Sequence variants of a minibinder against a Pseudomonas transport-associated OB domain protein

The target is the transport-associated OB type 2 domain-containing protein from Pseudomonas.

Target sequence: MNFIPLRTQVRDGQCFGLLDSGQARCELPLGAAAELEGRELILGVRPEQIQLAGAAAALPSLRAEVEVVEPTGPDTLVFVSLNQTKVCCRLAPDAAPQAGSSLELQFDPARVLLFDAASGERLRPGKRQATEGKVAQLKRG

Starting binder sequence: DELSERENRALRRFNRIMDDELAAFYRGEAEPDLERMRRVYREYLEKVRNNAFAQAVVRIGYRKFLEDTQ

Computed backbone of the complex, before any changes:
């Protein structure tokens, strides 16, 4: 899992995390500001959940420079910098970007995790209360 | 506040160690070696002692490992 420090902005009660690659910036919606304001935030995202931007451009994306390419056989690991932090992306094994080239990276706000940097607590802003009946109780969260 | 190249490498290695242990546990291949993972946690917390963000990442990763395996 990648861990990325976030700077935030608040608009209309909603908190947005800022991602900066040095080439570009994008905003990642995080949820209700009342739960996040005043906290130092860390973004958690799995390498396989950072994807190349596709034709469906509804998700946040930004262009980033490829710093390292590591073919592993079953996949290709690509390293970029986001918020001055090295970030691993897992791409298809036939992906062959060159170091020094750029990729358009896409993030799904529903798939990322948030943490309080001071406590290490996982945060779930704007979480809907689960249906409370025993029938609605799921084995997995 | 900026991560050095050495600190970035340390965090990447720490996260890989945590992820590999979790993956083996989830596949049913091994019980987690809690004593070893505690030593890894303390070692890497020391390696990044001069960077508050890196310390937070090490703590988050270890806390997540304990929560997922307990």
């Amino acid at each position: 899992m990648n861990f990325i420090p976030l700077r935030t902005q608040v608009r209309d009660g909603q908190c947005f995390g800022l991602l900066d690659s040095g080439q570009a910036r994008c905003e990642l919606p995080l949820g209700a500001a009342a739960e996040l304001e005043g906290r130092e935030l860390i973004l958690g995202v799995r390498p396989e959940q950072i994807q190349l931007a596709g034709a469906a451009a509804a998700l946040p994306s930004l262009r980033a420079e490829v710093e390292v390419v590591e073919p592993t056989g079953p996949d290709t690991l690509v390293f970029v910098s986001l918020n001055q932090t090295k970030v691993c992306c897992r791409l298809a094994p036939d992906a062959a970007p060159q170091a020094g080239s750029s990729l358009e990276l896409q993030f799904d706000p529903a798939r990322v995790l948030l943490f309080d940097a001071a406590s290490g607590e996982r945060l779930r802003p704007g979480k809907r209360q689960a249906t409370e009946g025993k029938v609605a109780q799921l084995k997995r969260g | 506040d900026e991560l050095s190249e050495r600190e970035n490498r340390a965090l990447r290695r720490f996260n890989r160690i945590m992820d590999d242990e979790l993956a083996a546990f989830y596949r049913g291949e091994a019980e987690p070696d809690l004593e070893r993972m505690r030593r890894v946690y303390r070692e890497y917390l020391e390696k990044v002692r001069n960077n508050a963000f890196a310390q937070a990442v090490v703590r988050i990763g270890y806390r997540k490992f304990l929560e997922d395996t307990q």

All structures and binding outcomes described here are computational predictions, and none has been measured.

Trial 1 introduces Glu2Pro/Arg63Glu, in the binder's N-terminal loop and third helix. The starting design cannot be placed reliably on the target, so neither original residue has assignable contacts. The pair is predicted to be tolerated, without benefit. The variant's placement is also uncertain, and the start remains the running best.

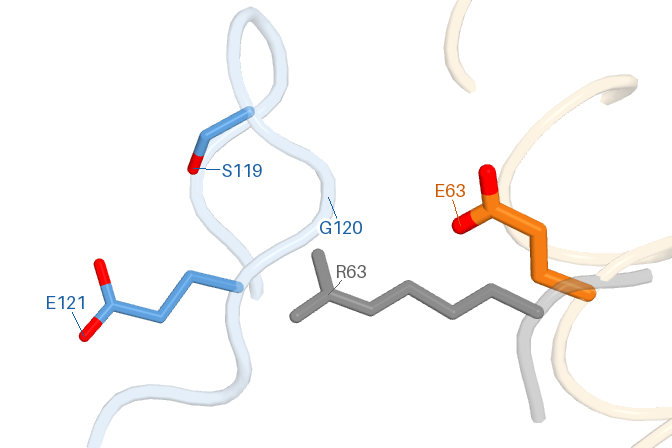
Arg63Glu with target Ser119, Gly120 and Glu121, showing the old side chain in gray, the new one in orange and target residues in blue. Dashes in these pictures mark polar contacts in a single prediction; the text follows the consensus of the predictions, so the two can differ.

Trial 2 makes Asn8Gln in the binder's first helix, lengthening an amide side chain with no defined partner. Predicted binding is essentially unchanged. No dependable binding mode emerges, and Asn8 is retained.

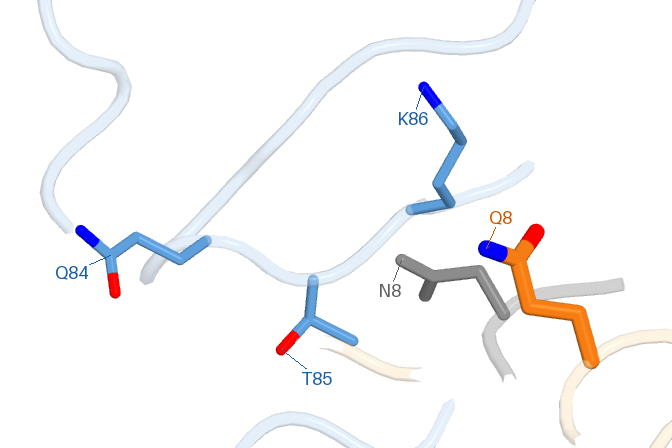
Asn8Gln beside target Gln84, Thr85 and Lys86.

Trial 3 tests Val57Arg in the third helix, where the valine's contacts are likewise undefined. The mutation is computed to be unfavorable and is dropped. A long, charged side chain may fit poorly in place of a compact hydrophobic one, but there is no reliable complex to support that inference.

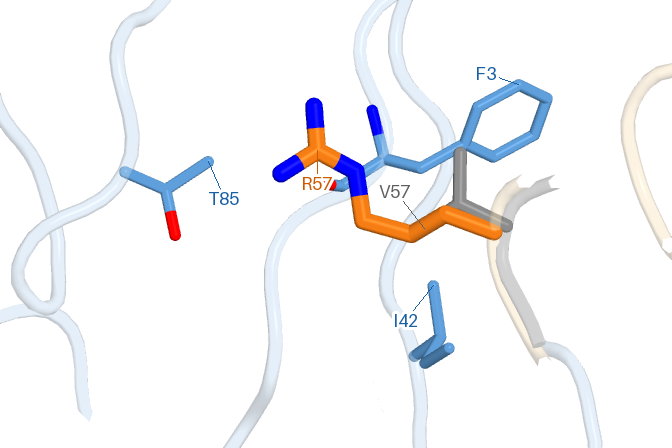
Val57Arg with target Phe3, Ile42 and Thr85.

Trial 4 combines Glu2Leu/Ala56Thr, at loop and third-helix positions without established partners. The pair is predicted to boost binding greatly and gives the new running best. The binder now has a defined placement, with Leu2 against target Pro5, while Thr56 contacts target Ala117 and hydrogen bonds to its backbone. Leucine suits the nonpolar proline ring, and threonine supplies a hydroxyl that alanine lacks, so either or both could be responsible.

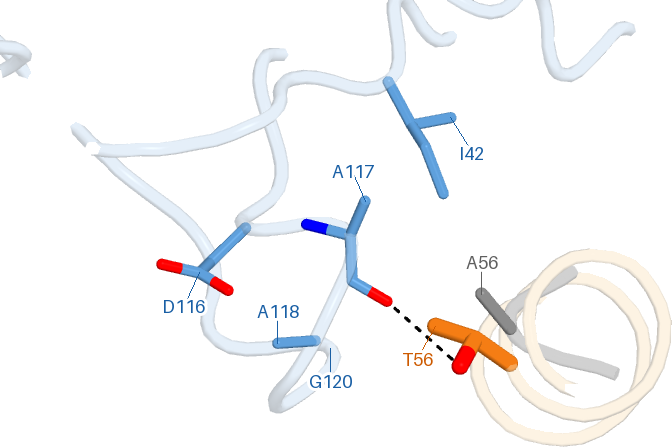
Ala56Thr among target Ile42, Asp116, Ala117, Ala118 and Gly120.

Trial 5 applies Thr56Ala/Asp68Glu to the third helix, where Thr56 bonds to target Ala117 and Asp68 forms a salt bridge with target Arg46. The combination is predicted to diminish binding and is set aside. Ala56 still touches Ala117, but both polar interactions disappear and the binder shifts. Its third helix gains other contacts, while its first loses those with target Met1, Glu70 and Phe79. The two polar links may help orient the binder, although their effects are not separated.

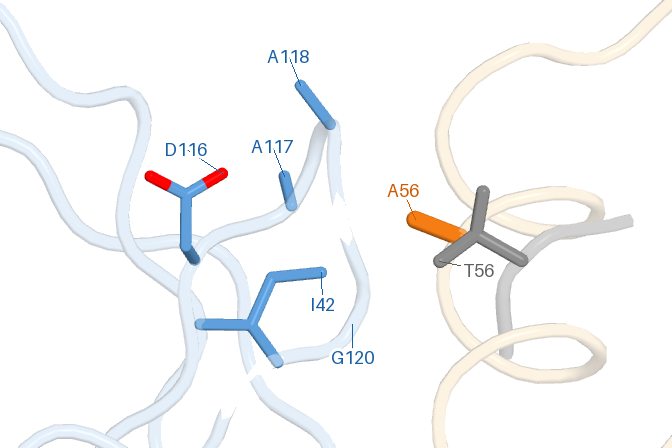
Thr56Ala near target Ile42, Ala117 and neighboring residues.

Trial 6 examines Tyr26Glu, at a first-helix position that makes no persistent contact with the target. This is predicted to be severely damaging, and the tyrosine stays. The glutamate has no regular partner either, so the contacts do not explain the result. The aromatic ring might support the binder's own fold.

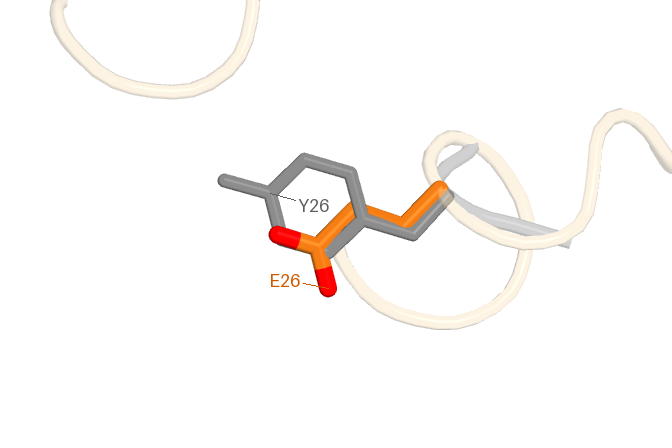
Tyr26Glu, with the old binder superposed on the new pose and no target residue near enough to draw.

Trial 7 places Glu5Gln/Asp19Pro in the first helix. Glu5 has no consistent partner, whereas Asp19 hydrogen bonds to the backbone of target Met1. The pair is computed to be highly unfavorable and is discarded. The variant no longer docks in a credible way. Proline could both remove the hydrogen bond and distort the helix, though a contribution from Gln5 cannot be excluded.

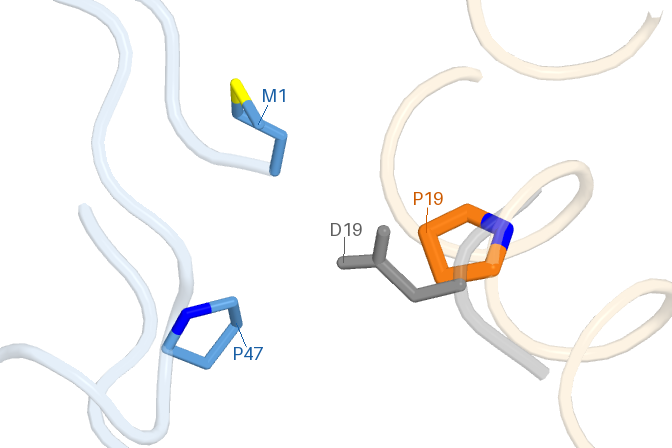
Asp19Pro next to target Met1 and Pro47.

Trial 8 introduces Asp19Glu/Lys64Met. Binder Asp19 bonds to target Met1, and Lys64, in the third helix, lies against target Met1 and Leu113, close to the like charge of Arg46. These mutations are predicted to diminish binding sharply, and neither is kept. Yet Glu19 preserves the hydrogen bond, Met64 meets target Met1, Phe3 and Phe115, and binder Thr56 reaches target Ile42. These plausible contacts leave the loss unexplained.

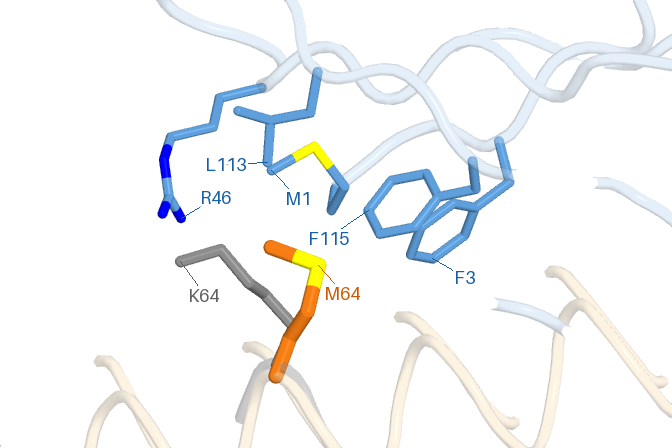
Lys64Met surrounded by target Met1, Phe3, Arg46, Leu113 and Phe115.

Trial 9 reverses a first-helix charge with Arg9Glu, where the arginine has no lasting target contact. The mutation is predicted to be advantageous and joins the running best. Glu9 only grazes target Lys86, so the benefit probably comes from exchanging a positive charge for a negative one near that lysine, an effect that needs no tight packing.

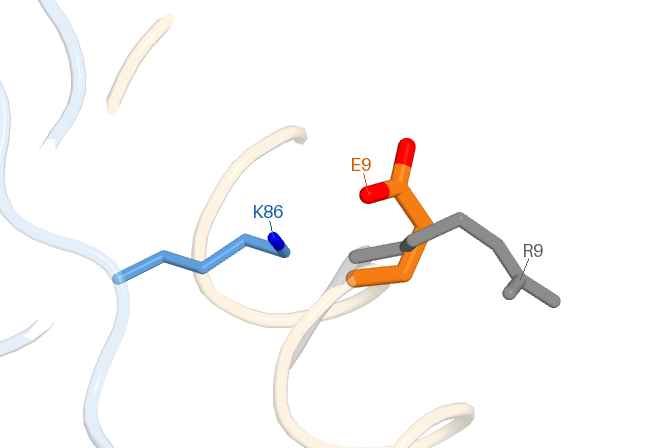
Arg9Glu and target Lys86.

Trial 10 makes Asp19Glu/Arg27Gly in the first helix, altering the partner of target Met1 and an arginine that brushes target Pro74. The pair is predicted to be strongly damaging and is not adopted. Glu19 holds its backbone bond and Thr56 gains target Ile42, but Gly27 has no partner and binder Asp68 loses its bridge to target Arg46. Glycine may destabilize the helix. Glu19 also falls under suspicion, being shared with trial 8, but it is not tested alone.

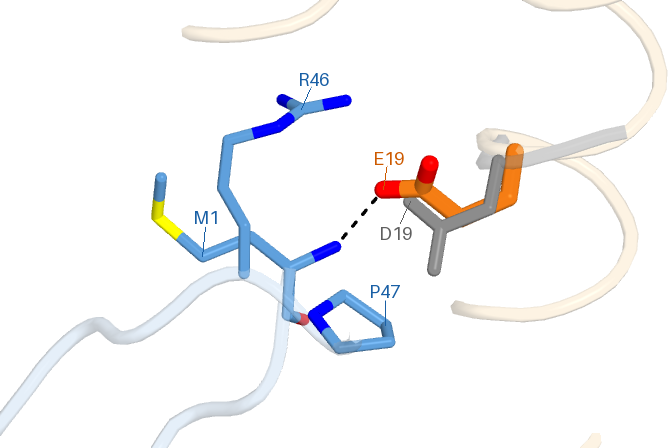
Asp19Glu alongside target Met1, Arg46 and Pro47.

Trial 11 tests Phe53Gln/Arg63Ala in the third helix. Phe53 rests on target Pro5, Ile42 and Ala117, and Arg63 hydrogen bonds to the backbone of target Gly120. The variant is computed to be very unfavorable, leaving the running best unchanged. Gln53 only skims Pro5 and Ala117, Ala63 loses contact, and binder Lys64 approaches the like charge of target Arg122. Lost nonpolar packing and the missing bond may both contribute.

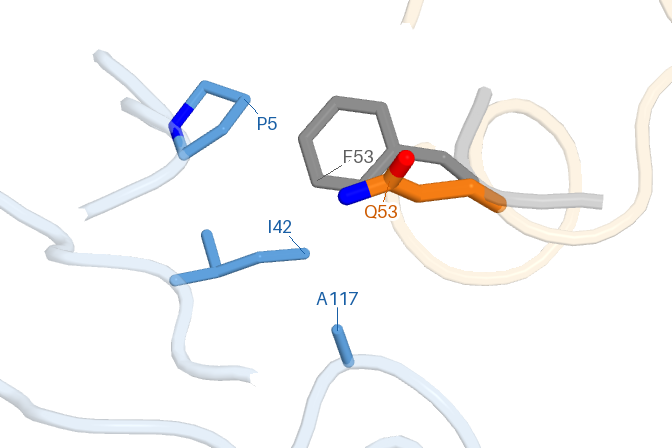
Phe53Gln with target Pro5, Ile42 and Ala117.

Trial 12 makes Leu3Ser in the N-terminal loop, where the leucine lightly touches target Thr85. The mutation is predicted to diminish binding and is dropped. Ser3 makes no sustained contact, binder Leu2 leaves target Pro5, and binder Asn8 loses its bonds to the backbone of target Gln84 and Lys86. New contacts from binder Asp19 and Arg27 apparently do not compensate. Leu3 may therefore help seat its neighbors.

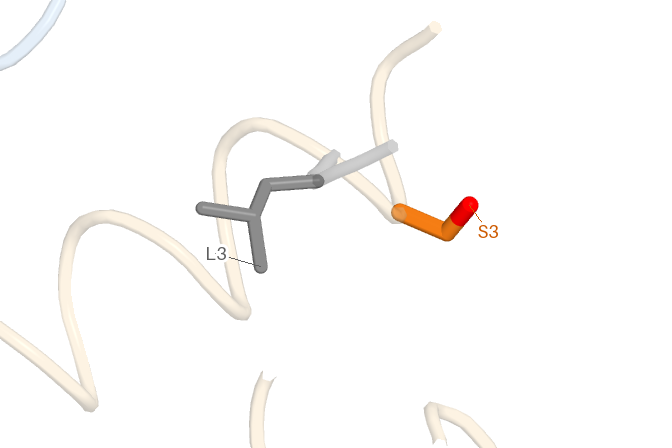
Leu3Ser, with the old binder overlaid on the new pose and no target residue within drawing range.

Trial 13 introduces Phe53Asn, replacing the ring that covers target Pro5, Ile42 and Ala117. It is predicted to be highly damaging, and phenylalanine is retained. Asn53 makes only glancing contact with target Glu40 and Ala117, and binder Leu2 again leaves Pro5, although binder Arg16 gains target Leu77. This single mutation suggests that a small polar amide serves the nonpolar patch poorly, consistent with the glutamine in trial 11.

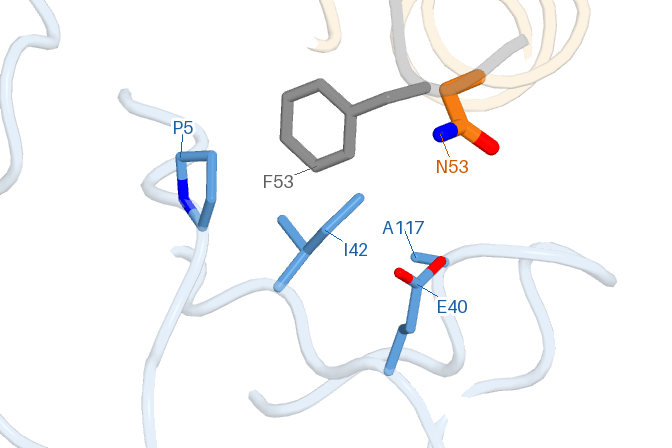
Phe53Asn near target Pro5, Glu40, Ile42 and Ala117.

Trial 14 examines Asp68Trp near the binder's C terminus, where the aspartate pairs with target Arg46. Computed to be strongly unfavorable, the mutation is discarded. The binder's position becomes uncertain, so no new contacts can be assigned. Lost charge and added bulk are both possible causes, and since glutamate also fails to keep the bridge in trial 5, side-chain length may matter too.

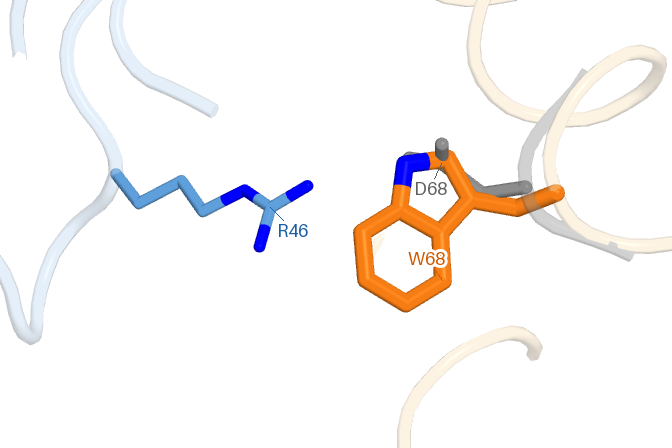
Asp68Trp and target Arg46, with the variant superposed on the earlier design's pose.

Trial 15 tests Arg63His, changing the residue that bonds to the backbone of target Gly120. This is predicted to diminish binding greatly, so the arginine stays. His63 has no stable partner and, like alanine, is probably too short to reach the backbone. The neutral result with Glu63 in trial 1 is compatible with this, as that design has no defined interface to lose.

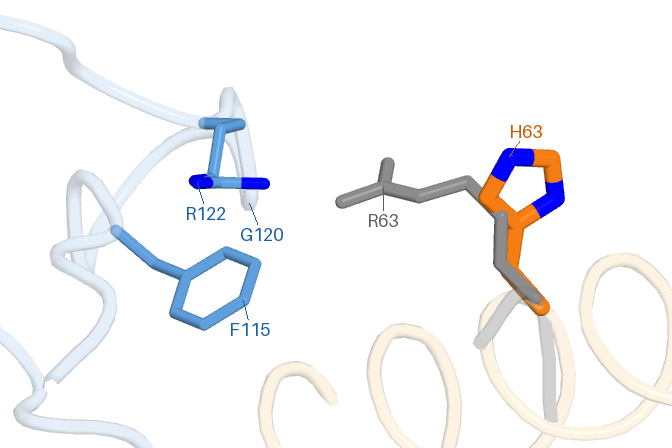
Arg63His beside target Phe115, Gly120 and Arg122.

Trial 16 makes Arg12Leu in the first helix, where the arginine lies against target Phe79. The mutation is computed to be favorable and is carried into the running best. Leu12 contacts both Phe79 and Lys86 of the target, while binder Asn8 adds packing against Lys86 and binder Asn15 bonds to the backbone of target Met1. Leucine likely suits the aromatic ring and the lysine's aliphatic stem, and it removes another positive charge from their vicinity.

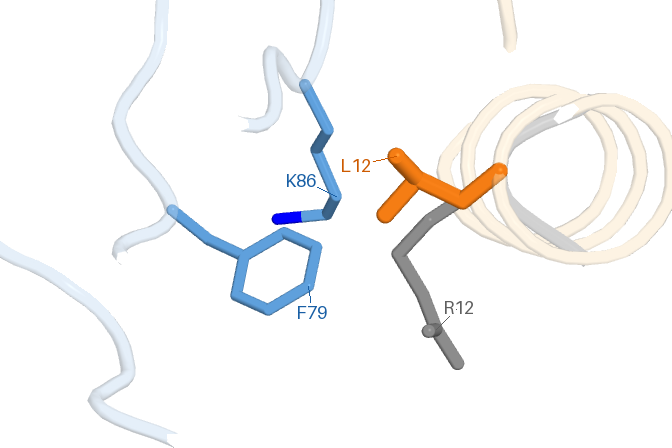
Arg12Leu with target Phe79 and Lys86.

Trial 17 introduces Phe53Ile, where the ring now sits on target Pro5 and Ile42. The exchange is predicted to be tolerated, with no clear gain, and Phe53 is kept. Ile53 touches target Pro5, Glu40 and Ile42 only lightly, but binder Leu3 settles against target Thr85 and binder Thr56 against Ile42. Set beside the amide variants, this suggests that hydrophobic character matters more here than aromaticity.

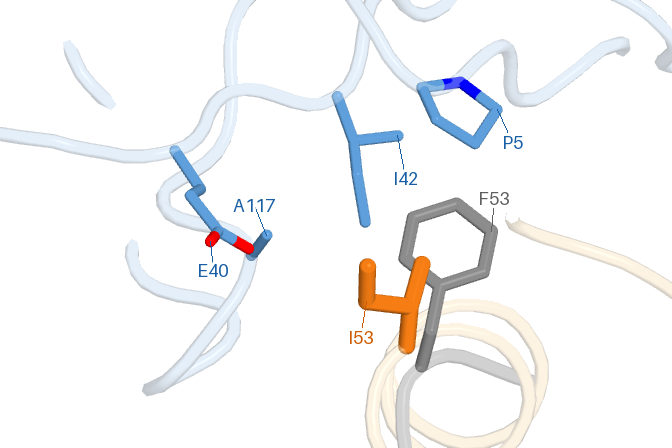
Phe53Ile among target Pro5, Glu40, Ile42 and Ala117.

Trial 18 tests Arg16Tyr, at a first-helix position that forms a salt bridge with target Glu70. The mutation is predicted to be damaging and is not kept. Tyr16 finds no consistent partner, and the likely cost is the lost charge pair, which a neutral ring cannot replace.

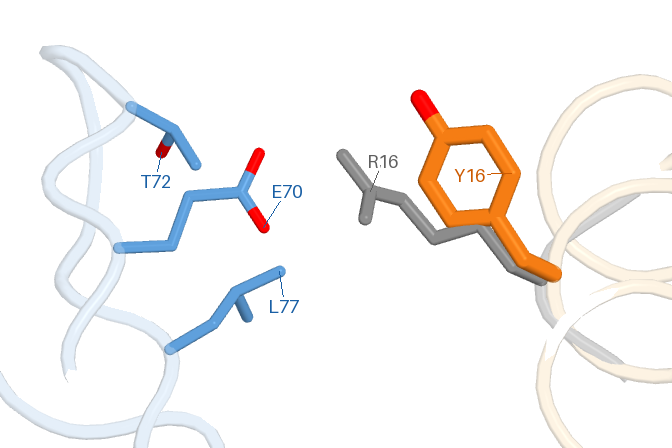
Arg16Tyr near target Glu70, Thr72 and Leu77.

The best design overall is that of trial 16, which carries Glu2Leu/Arg9Glu/Arg12Leu/Ala56Thr. Together these mutations are predicted to boost binding greatly over the start, and the interface is modelled with confidence.

Final binder sequence: DLLSERENEALLRFNRIMDDELAAFYRGEAEPDLERMRRVYREYLEKVRNNAFAQTVVRIGYRKFLEDTQ

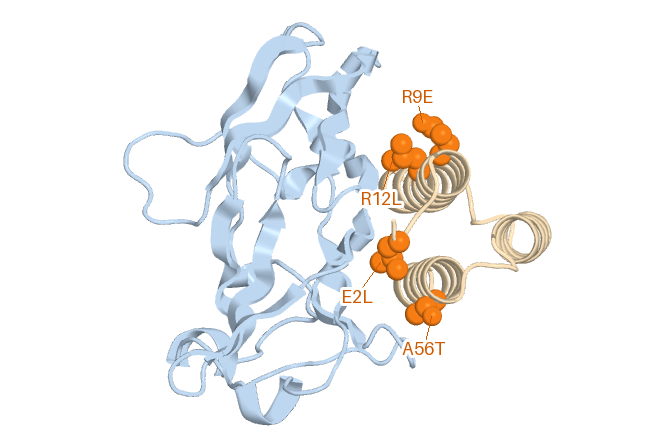
The whole final complex, with the target in pale blue, the binder in pale orange and side chains that differ from the start as orange spheres.

The predictions favor a binder that meets this target with its N-terminal loop and its first and third helices. Nonpolar patches call for hydrophobic side chains: binder Leu2 on target Pro5, Leu12 on target Phe79, and phenylalanine or isoleucine at position 53 by target Pro5 and Ile42. In the final model, binder Val57 and Ile60 also cover target Phe3, and Lys64 lies against target Leu113. The target's backbone takes hydrogen bonds from polar binder residues, with Asn8 bonding to Gln84 and Lys86, Asn15 and Asp19 to Met1, Thr56 to Ala117, and the long Arg63 to Gly120. The favored charges are complementary, with binder Glu5 and Glu9 near target Lys86 and binder Arg16 opposite target Glu70.

The predictions also favor keeping binder Leu3, Tyr26 and Asp68, although none is among the final model's main contacts. They disfavor a polar amide at position 53, arginine at 9, 12 or 57, histidine at 63, tyrosine at 16 and tryptophan at 68. On the weaker evidence of paired mutations, they also argue against replacing Asp19 or Lys64 and against putting proline or glycine into the first helix.